A tryptophan on a strand of our target, a DUF1499 domain-containing protein from Hirschia, marks the site we are looking at. Just before it runs a greasy loop of proline, leucine and valine, and nearby lies a stretch rich in lysine and arginine. Every structure and outcome here is a computer prediction, and nothing comes from an assay.

The target sequence: MLNLKTMTLPKTPNTYLLAPEGYCQNAQPNGAAPVYAGKTPAQLKVEFVRAIENESRLSVLEDEEFCMELRQRTPLVGWPDYISVCFLEADEGGSTLAIYSRSKYGRKDFGVNRKRIERWLDLLGNKS

The starting nanobody: QVQLQESGGGLVQAGGSLRLSCAASGNTFNISEYGWYRQAPGKERELVAGINSDGDTPYADSVKGRFTISRDNAKNTVYLQMNSLKPEDTAVYYCAVARYPNGDGPGYYLYWGQGTQVTVSS

Computed backbone of the complex, before any changes:
Amino acid sequence: MLNLKTMTLPKTPNTYLLAPEGYCQNAQPNGAAPVYAGKTPAQLKVEFVRAIENESRLSVLEDEEFCMELRQRTPLVGWPDYISVCFLEADEGGSTLAIYSRSKYGRKDFGVNRKRIERWLDLLGNKS
Amino acid sequence: QVQLQESGGGLVQAGGSLRLSCAASGNTFNISEYGWYRQAPGKERELVAGINSDGDTPYADSVKGRFTISRDNAKNTVYLQMNSLKPEDTAVYYCAVARYPNGDGPGYYLYWGQGTQVTVSS
């Protein structure tokens, strides 16, 4: 399980990170994570797993109470992308998450890591 | 909207060499990876070699050290240099690409060539 609080970002443009303000000690997120009112972190995780259940070429590598590590492979050659997510209490109530998507190989990702996170969060928001 | 044209196949004696080419035309913007696949009679299609936009090149174990994938970005062309050919390399070889369009859809499109026959005689 990658530690999103203490990790550093690589210099390559093949990553995307969202997190609550102040969560990442050694990385600057690309943006703030959404806040989900009326939901515990456990409820948010259940909804997240359900929101992404139909994504192709996706494997769960680690599944802890409030954090997950996932891998999605590219469609032709099968290059791995990794996704780390933790489900958190939000400061003002409800829940939020920290989520980090990155390619293992190469420098260019053609926006795939950003689009994956945006798509998954859109699916999560529409399920509620 | 991507057309792939393979060339360079044929008949060769064991121990010989062939160079396959695959020229991509049409909407070639955001091609993220090229691959060479092969399919022998009665077998499943298998990945032989891949190359991404940054030049990383995975190979099937059966061809490592004998085959080399490369590309020419100016010509939108990928090559497979096949050396020390064996009868077991006999197959139809297919070029394939993955393209990630900006802004729309499920994230990628796959395009396949028609295939080129490689026959290695003993």

Residues are numbered sequentially along each chain, not by an antibody scheme. That tryptophan is the target's W79, and the greasy loop is P75, L76 and V77. Each candidate is made from the best design so far and compared with it.

## Candidate 1: position 52

We begin in the binder's CDR2 with N to E at position 52, and the modelled interaction gets weaker. The asparagine rests against the target's W79, whereas the glutamate version cannot be placed reliably. A negative charge may be unwelcome beside that aromatic ring.

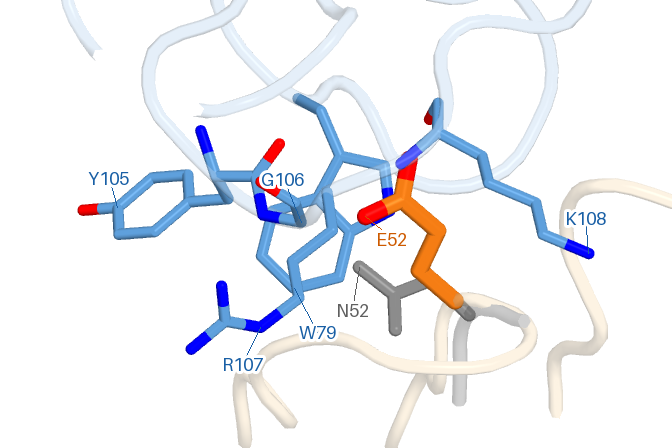
N to E at position 52 near the target's W79 and Y105 to K108, with the old side chain gray, the new one orange and target residues blue. Only one of the repeated predictions is pictured each time, with dashes for its possible hydrogen bonds; some don't hold up in repeat predictions, and the text doesn't count them.

## Candidate 2: position 100

Changing Y to M at position 100, in CDR3, gives a better predicted binder. Tyrosine lies against the target's V112, and methionine keeps that contact while also reaching F110. A flexible, nonpolar chain probably fits this hydrophobic patch more closely than a rigid ring. We keep M100.

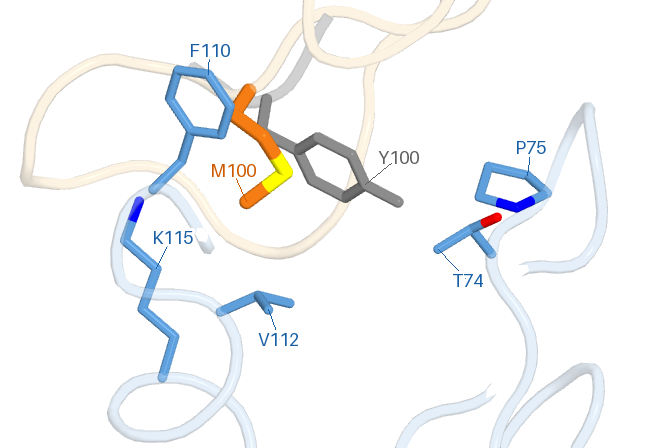
Y to M at position 100, with the target's P75, F110, V112 and K115.

## Candidate 3: position 33

With E to R at position 33, in CDR1, predicted binding is greatly reduced. The glutamate hydrogen-bonds to the target's T74 and W79 and to the backbone of L76 and V77. With arginine, no dependable arrangement emerges, plausibly because a hydrogen-bond donor cannot replace a carboxylate acceptor.

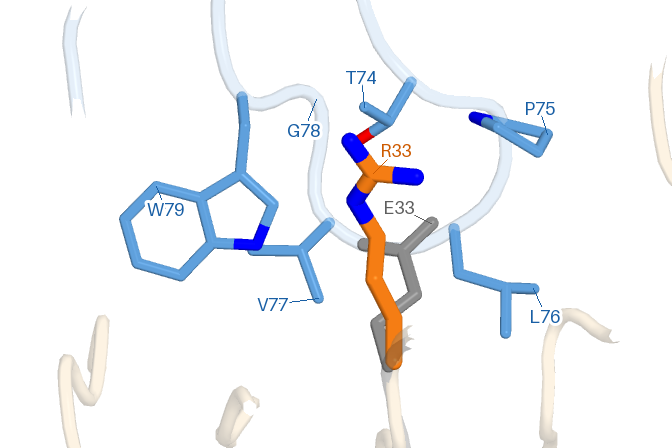
E to R at position 33, overlaid on the earlier design's pose beside target residues T74 to W79.

## Candidate 4: position 103

G to N at position 103 leaves predicted binding essentially unchanged. This CDR3 glycine only grazes the target's K115, and asparagine finds no lasting partner. Glycine stays.

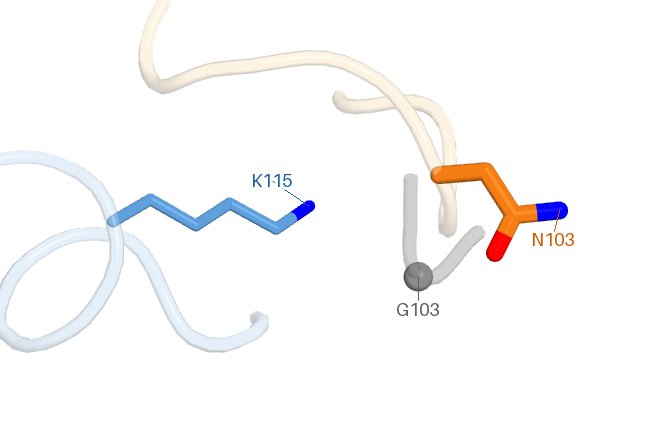
G to N at position 103, with the target's K115.

## Candidate 5: position 105

Further along CDR3 comes G to V at position 105, and the modelled interaction gets stronger. Where glycine merely brushes the target's K115, valine hydrogen-bonds to it through its backbone. Perhaps the branched side chain restricts the loop to a shape that presents that backbone well. V105 is carried forward.

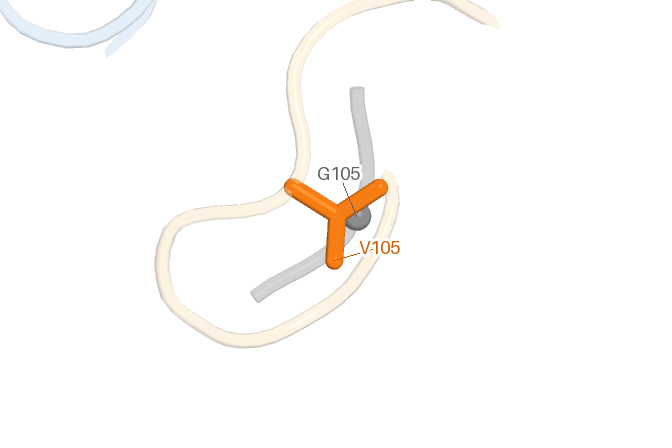
G to V at position 105, with no target residue close enough to be drawn.

## Candidate 6: position 52

N to W at position 52 makes a much poorer predicted binder. Asparagine sits against the target's W79, but with tryptophan the position of the nanobody becomes uncertain. The large ring may simply lack room.

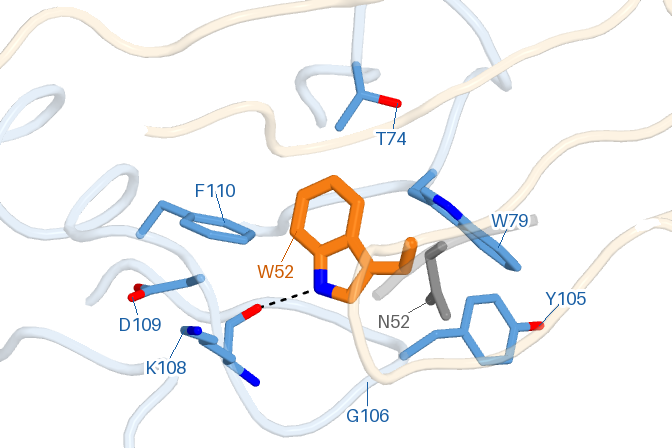
N to W at position 52, among target residues including W79, Y105 and F110.

## Candidate 7: position 97

Next is V to K at position 97, in CDR3, and predicted binding is sharply reduced. Valine has only marginal contact with the target's L76, yet the lysine version yields no trustworthy complex. So little contact does not explain the loss, though the charge might disturb the nanobody's own packing.

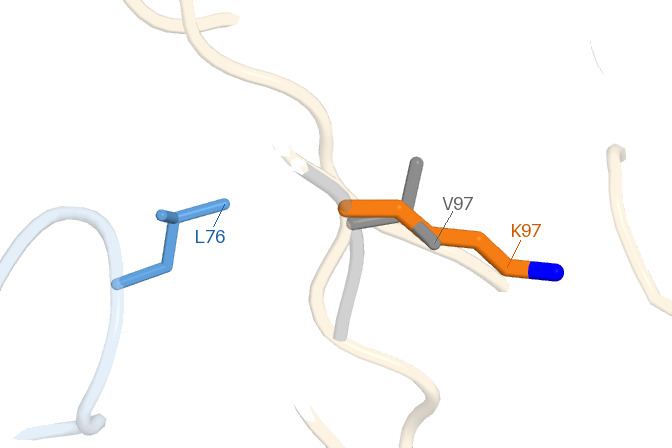
V to K at position 97, with the target's L76.

## Candidate 8: positions 56 and 108

Here we combine D to E at position 56, in CDR2, with Y to K at position 108, in CDR3. The modelled interaction gets much weaker. Residue 56 keeps its hydrogen bond to the target's G106 backbone but shifts from W79 to Y105, while residue 108 lets go of P75.

The backbones of the binder's P101, G103 and V105 also lose their bonds to the target's K115. That suggests CDR3 is displaced, although we cannot say which mutation is responsible.

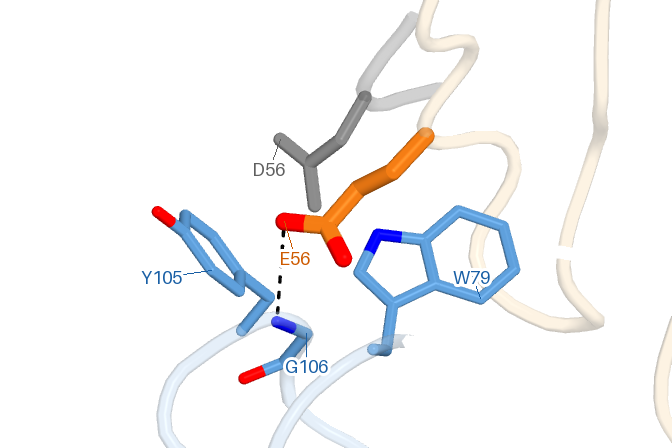
D to E at position 56, with the target's W79, Y105 and G106.

## Candidate 9: positions 30 and 32

In CDR1, N to R at position 30 and S to R at position 32 together improve predicted binding. R30 lies against the target's F110, which asparagine only skims. R32 keeps serine's contact with F110, reaches T74, hydrogen-bonds to S103 and forms a salt bridge with D81.

Arginine plausibly suits this spot because its long stem can cover a ring while its tip reaches polar partners. The gain comes even though R30 sits near the target's positive K115 and R32 near R116, and a few CDR2 contacts lapse. The credit belongs to the pair, and both stay.

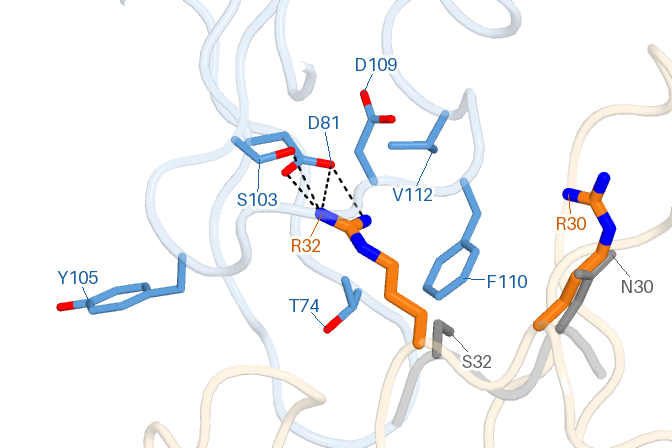
N to R at position 30 and S to R at position 32, with the target's T74, D81, S103 and F110.

## Candidate 10: position 33

For E to M at position 33, predicted binding is heavily reduced. Glutamate both packs against the target's L76, V77 and W79 and hydrogen-bonds to T74 and the loop backbone. Methionine is similar in length but gives no convincing placement, so filling the space seems insufficient without the carboxylate.

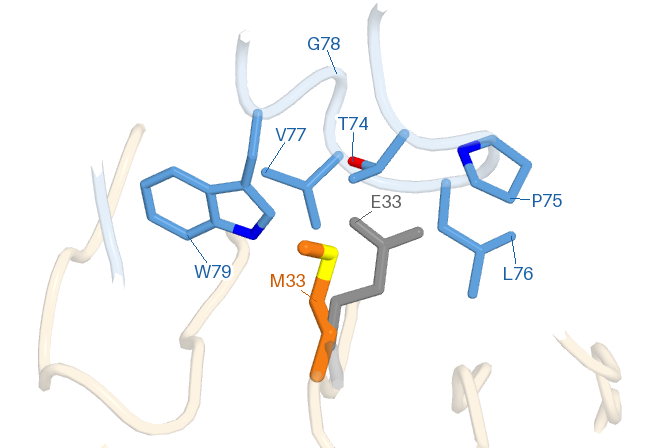
E to M at position 33, superimposed on the earlier design's pose with target residues T74 to W79.

## Candidate 11: position 108

Y to W at position 108 produces a far poorer predicted binder. Tryptophan keeps tyrosine's contact with the target's P75 and adds T74, while the binder's R32 loses its own contact with T74. The larger ring may crowd its neighbours, but these modest shifts do not account for so large a drop.

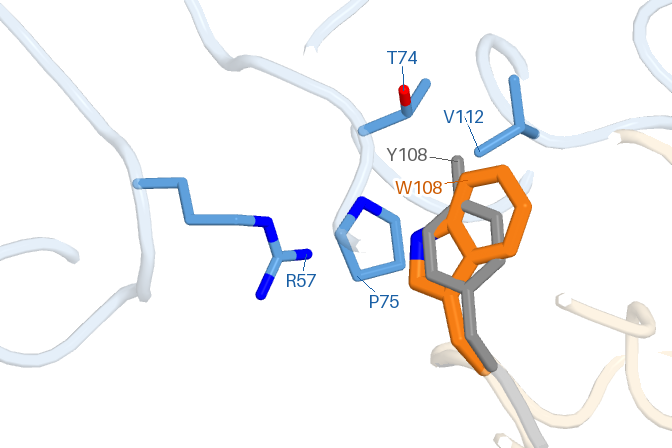
Y to W at position 108, with the target's R57, T74, P75 and V112.

## Candidate 12: position 54

When we change D to E at position 54, in CDR2, the modelled interaction gets far weaker. Aspartate nestles against the target's G106 and R107 and hydrogen-bonds to the R107 backbone. Glutamate retains only G106, and elsewhere the binder's P101 loses its bond to the target's K115. The charge is the same, so precise side-chain geometry appears to matter.

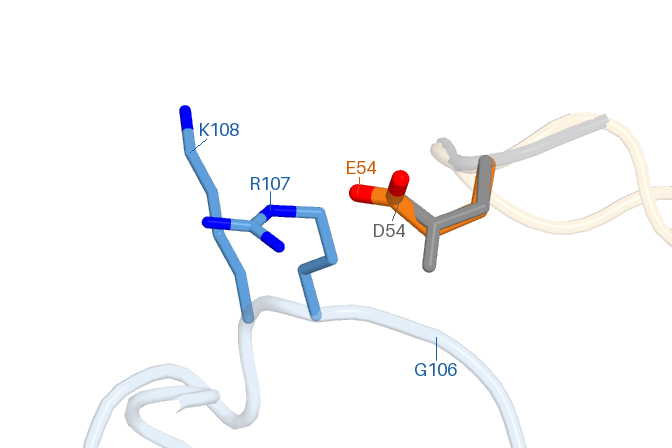
D to E at position 54, with the target's G106, R107 and K108.

## Candidate 13: positions 52 and 57

Pairing N to L at position 52 with T to A at position 57, both in CDR2, leaves predicted binding about level. Leucine keeps the contact with the target's W79 and adds Y105, while residue 57 remains at the fringe of W79. Given the glutamate and tryptophan results, position 52 seems to accept an uncharged side chain of moderate size. Neither mutation is kept.

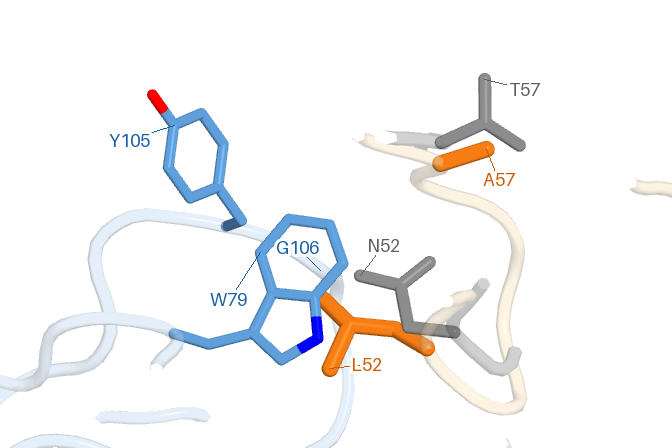
N to L at position 52 and T to A at position 57, with the target's W79, Y105 and G106.

## Candidate 14: positions 33 and 54

E to V at position 33 with D to E at position 54 makes a much poorer predicted binder, with no reliable placement. Valine cannot make glutamate's side-chain hydrogen bonds to the target's T74 and the L76 and V77 backbone. But the mutation at 54, beside the target's R107, is costly by itself, so we cannot isolate valine's share.

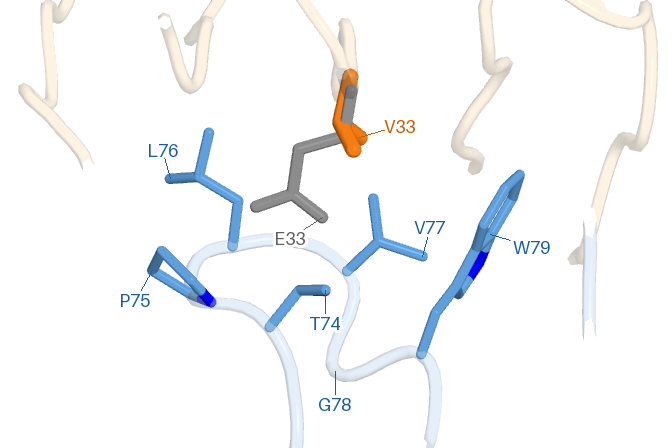
E to V at position 33, with target residues T74 to W79.

## Candidate 15: positions 34 and 98

With Y to W at position 34, in CDR1, and A to L at position 98, in CDR3, the modelled interaction gets stronger. Alanine touches the target's L76, whereas leucine covers both P75 and L76. Tyrosine at 34 grazes V77, and tryptophan grazes L76 too.

Fuller coverage of the greasy loop is a likely explanation, though neither mutation is tested alone. Meanwhile the binder's E33 takes over from R32 in packing against the target's T74 and gives up its bond to the L76 backbone. This becomes the best design so far.

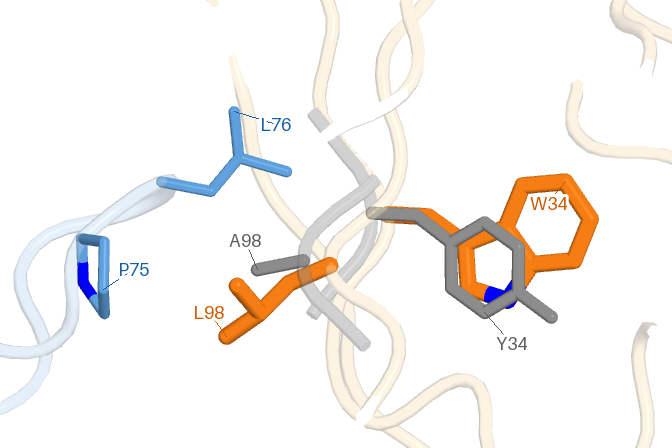
Y to W at position 34 and A to L at position 98, with the target's P75 and L76.

## Candidate 16: positions 33 and 51

Now we take E to W at position 33 and I to V at position 51, in CDR2. Predicted binding is severely reduced, and the model settles on no clear pose. Isoleucine hardly meets the target's W79, whereas glutamate hydrogen-bonds to T74 and the V77 backbone. Earlier results make losing the carboxylate the likelier cause, though the pair cannot prove it.

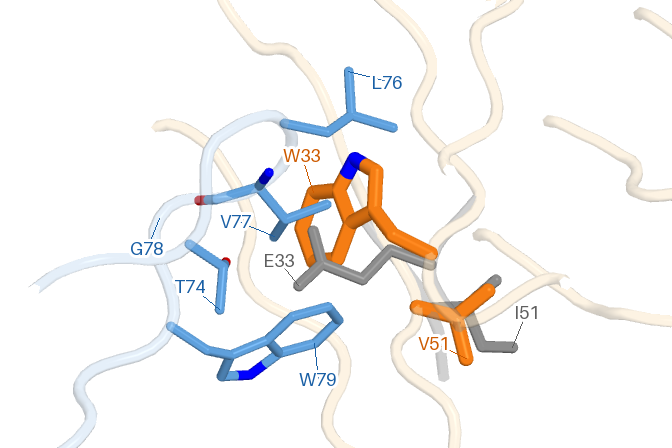
E to W at position 33 and I to V at position 51, laid onto the earlier design's pose with the target's T74, V77 and W79.

## Candidate 17: position 29

F to S at position 29 makes little difference to predicted binding. Neither side chain at this CDR1 position makes persistent contact with the target, and phenylalanine stays.

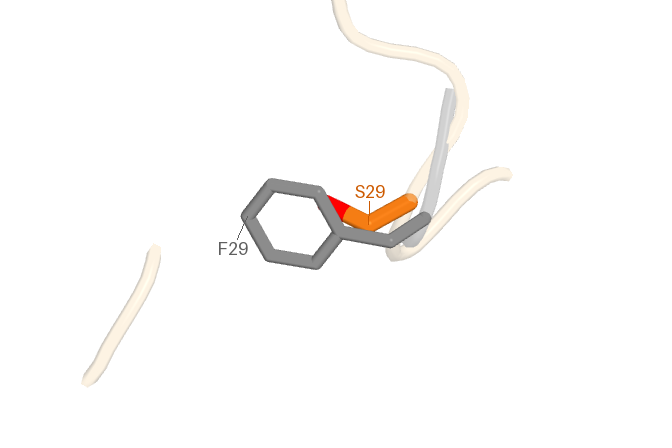
F to S at position 29, with no target residue near enough to be shown.

## Candidate 18: positions 51 and 54

I to Q at position 51 and D to T at position 54 leave the modelled interaction much weaker. Residue 51 stays peripheral to the target's W79. Threonine still lies against G106 and R107 but loses the R107 backbone bond, even as the binder's D56 gains one to the G106 backbone. Glutamate loses that same R107 bond, which suggests it matters, although glutamine may contribute here.

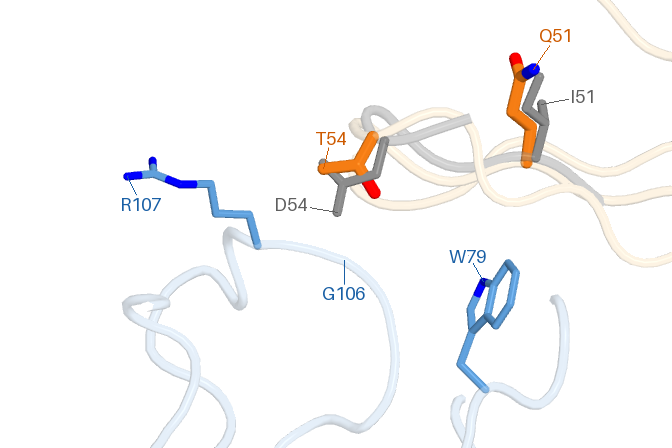
I to Q at position 51 and D to T at position 54, with the target's W79, G106 and R107.

## What the predictions favor

The best design overall is candidate 15, carrying R30, R32, W34, L98, M100 and V105. It is a far better predicted binder than the start, and its interface is modelled with confidence.

Its sequence: QVQLQESGGGLVQAGGSLRLSCAASGNTFRIREWGWYRQAPGKERELVAGINSDGDTPYADSVKGRFTISRDNAKNTVYLQMNSLKPEDTAVYYCAVLRMPNGDVPGYYLYWGQGTQVTVSS

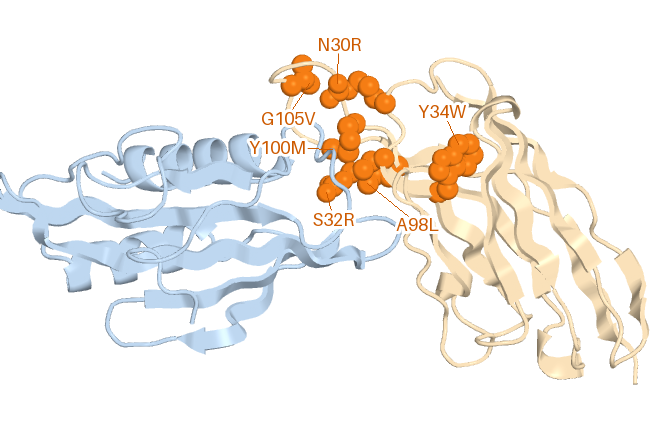
The whole final complex, with the target pale blue, the binder pale orange and side chains that differ from the start as orange spheres.

The predictions favor precisely placed acidic side chains: glutamate at binder position 33 for the target's T74 and V77 backbone, and aspartate at 54 for the R107 backbone. They also favor nonpolar cover for the target's P75 to V77, supplied by the binder's L98 and Y108 along with Y37, L47, P58, A96, L110 and W112.

Around the target's F110, they favor methionine at 100 and arginines at 30 and 32, with R32 reaching D81 and S103. Valine at 105 goes with a CDR3 backbone that bonds to the target's K115, while the binder's D104 pairs with R114. Position 52, against W79, appears to want something neutral and medium-sized.

The things to avoid, by these predictions, are replacing E33 or D54, even with the same charge at 54, putting tryptophan at 52 or 108, and introducing glutamate at 52 or lysine at 97.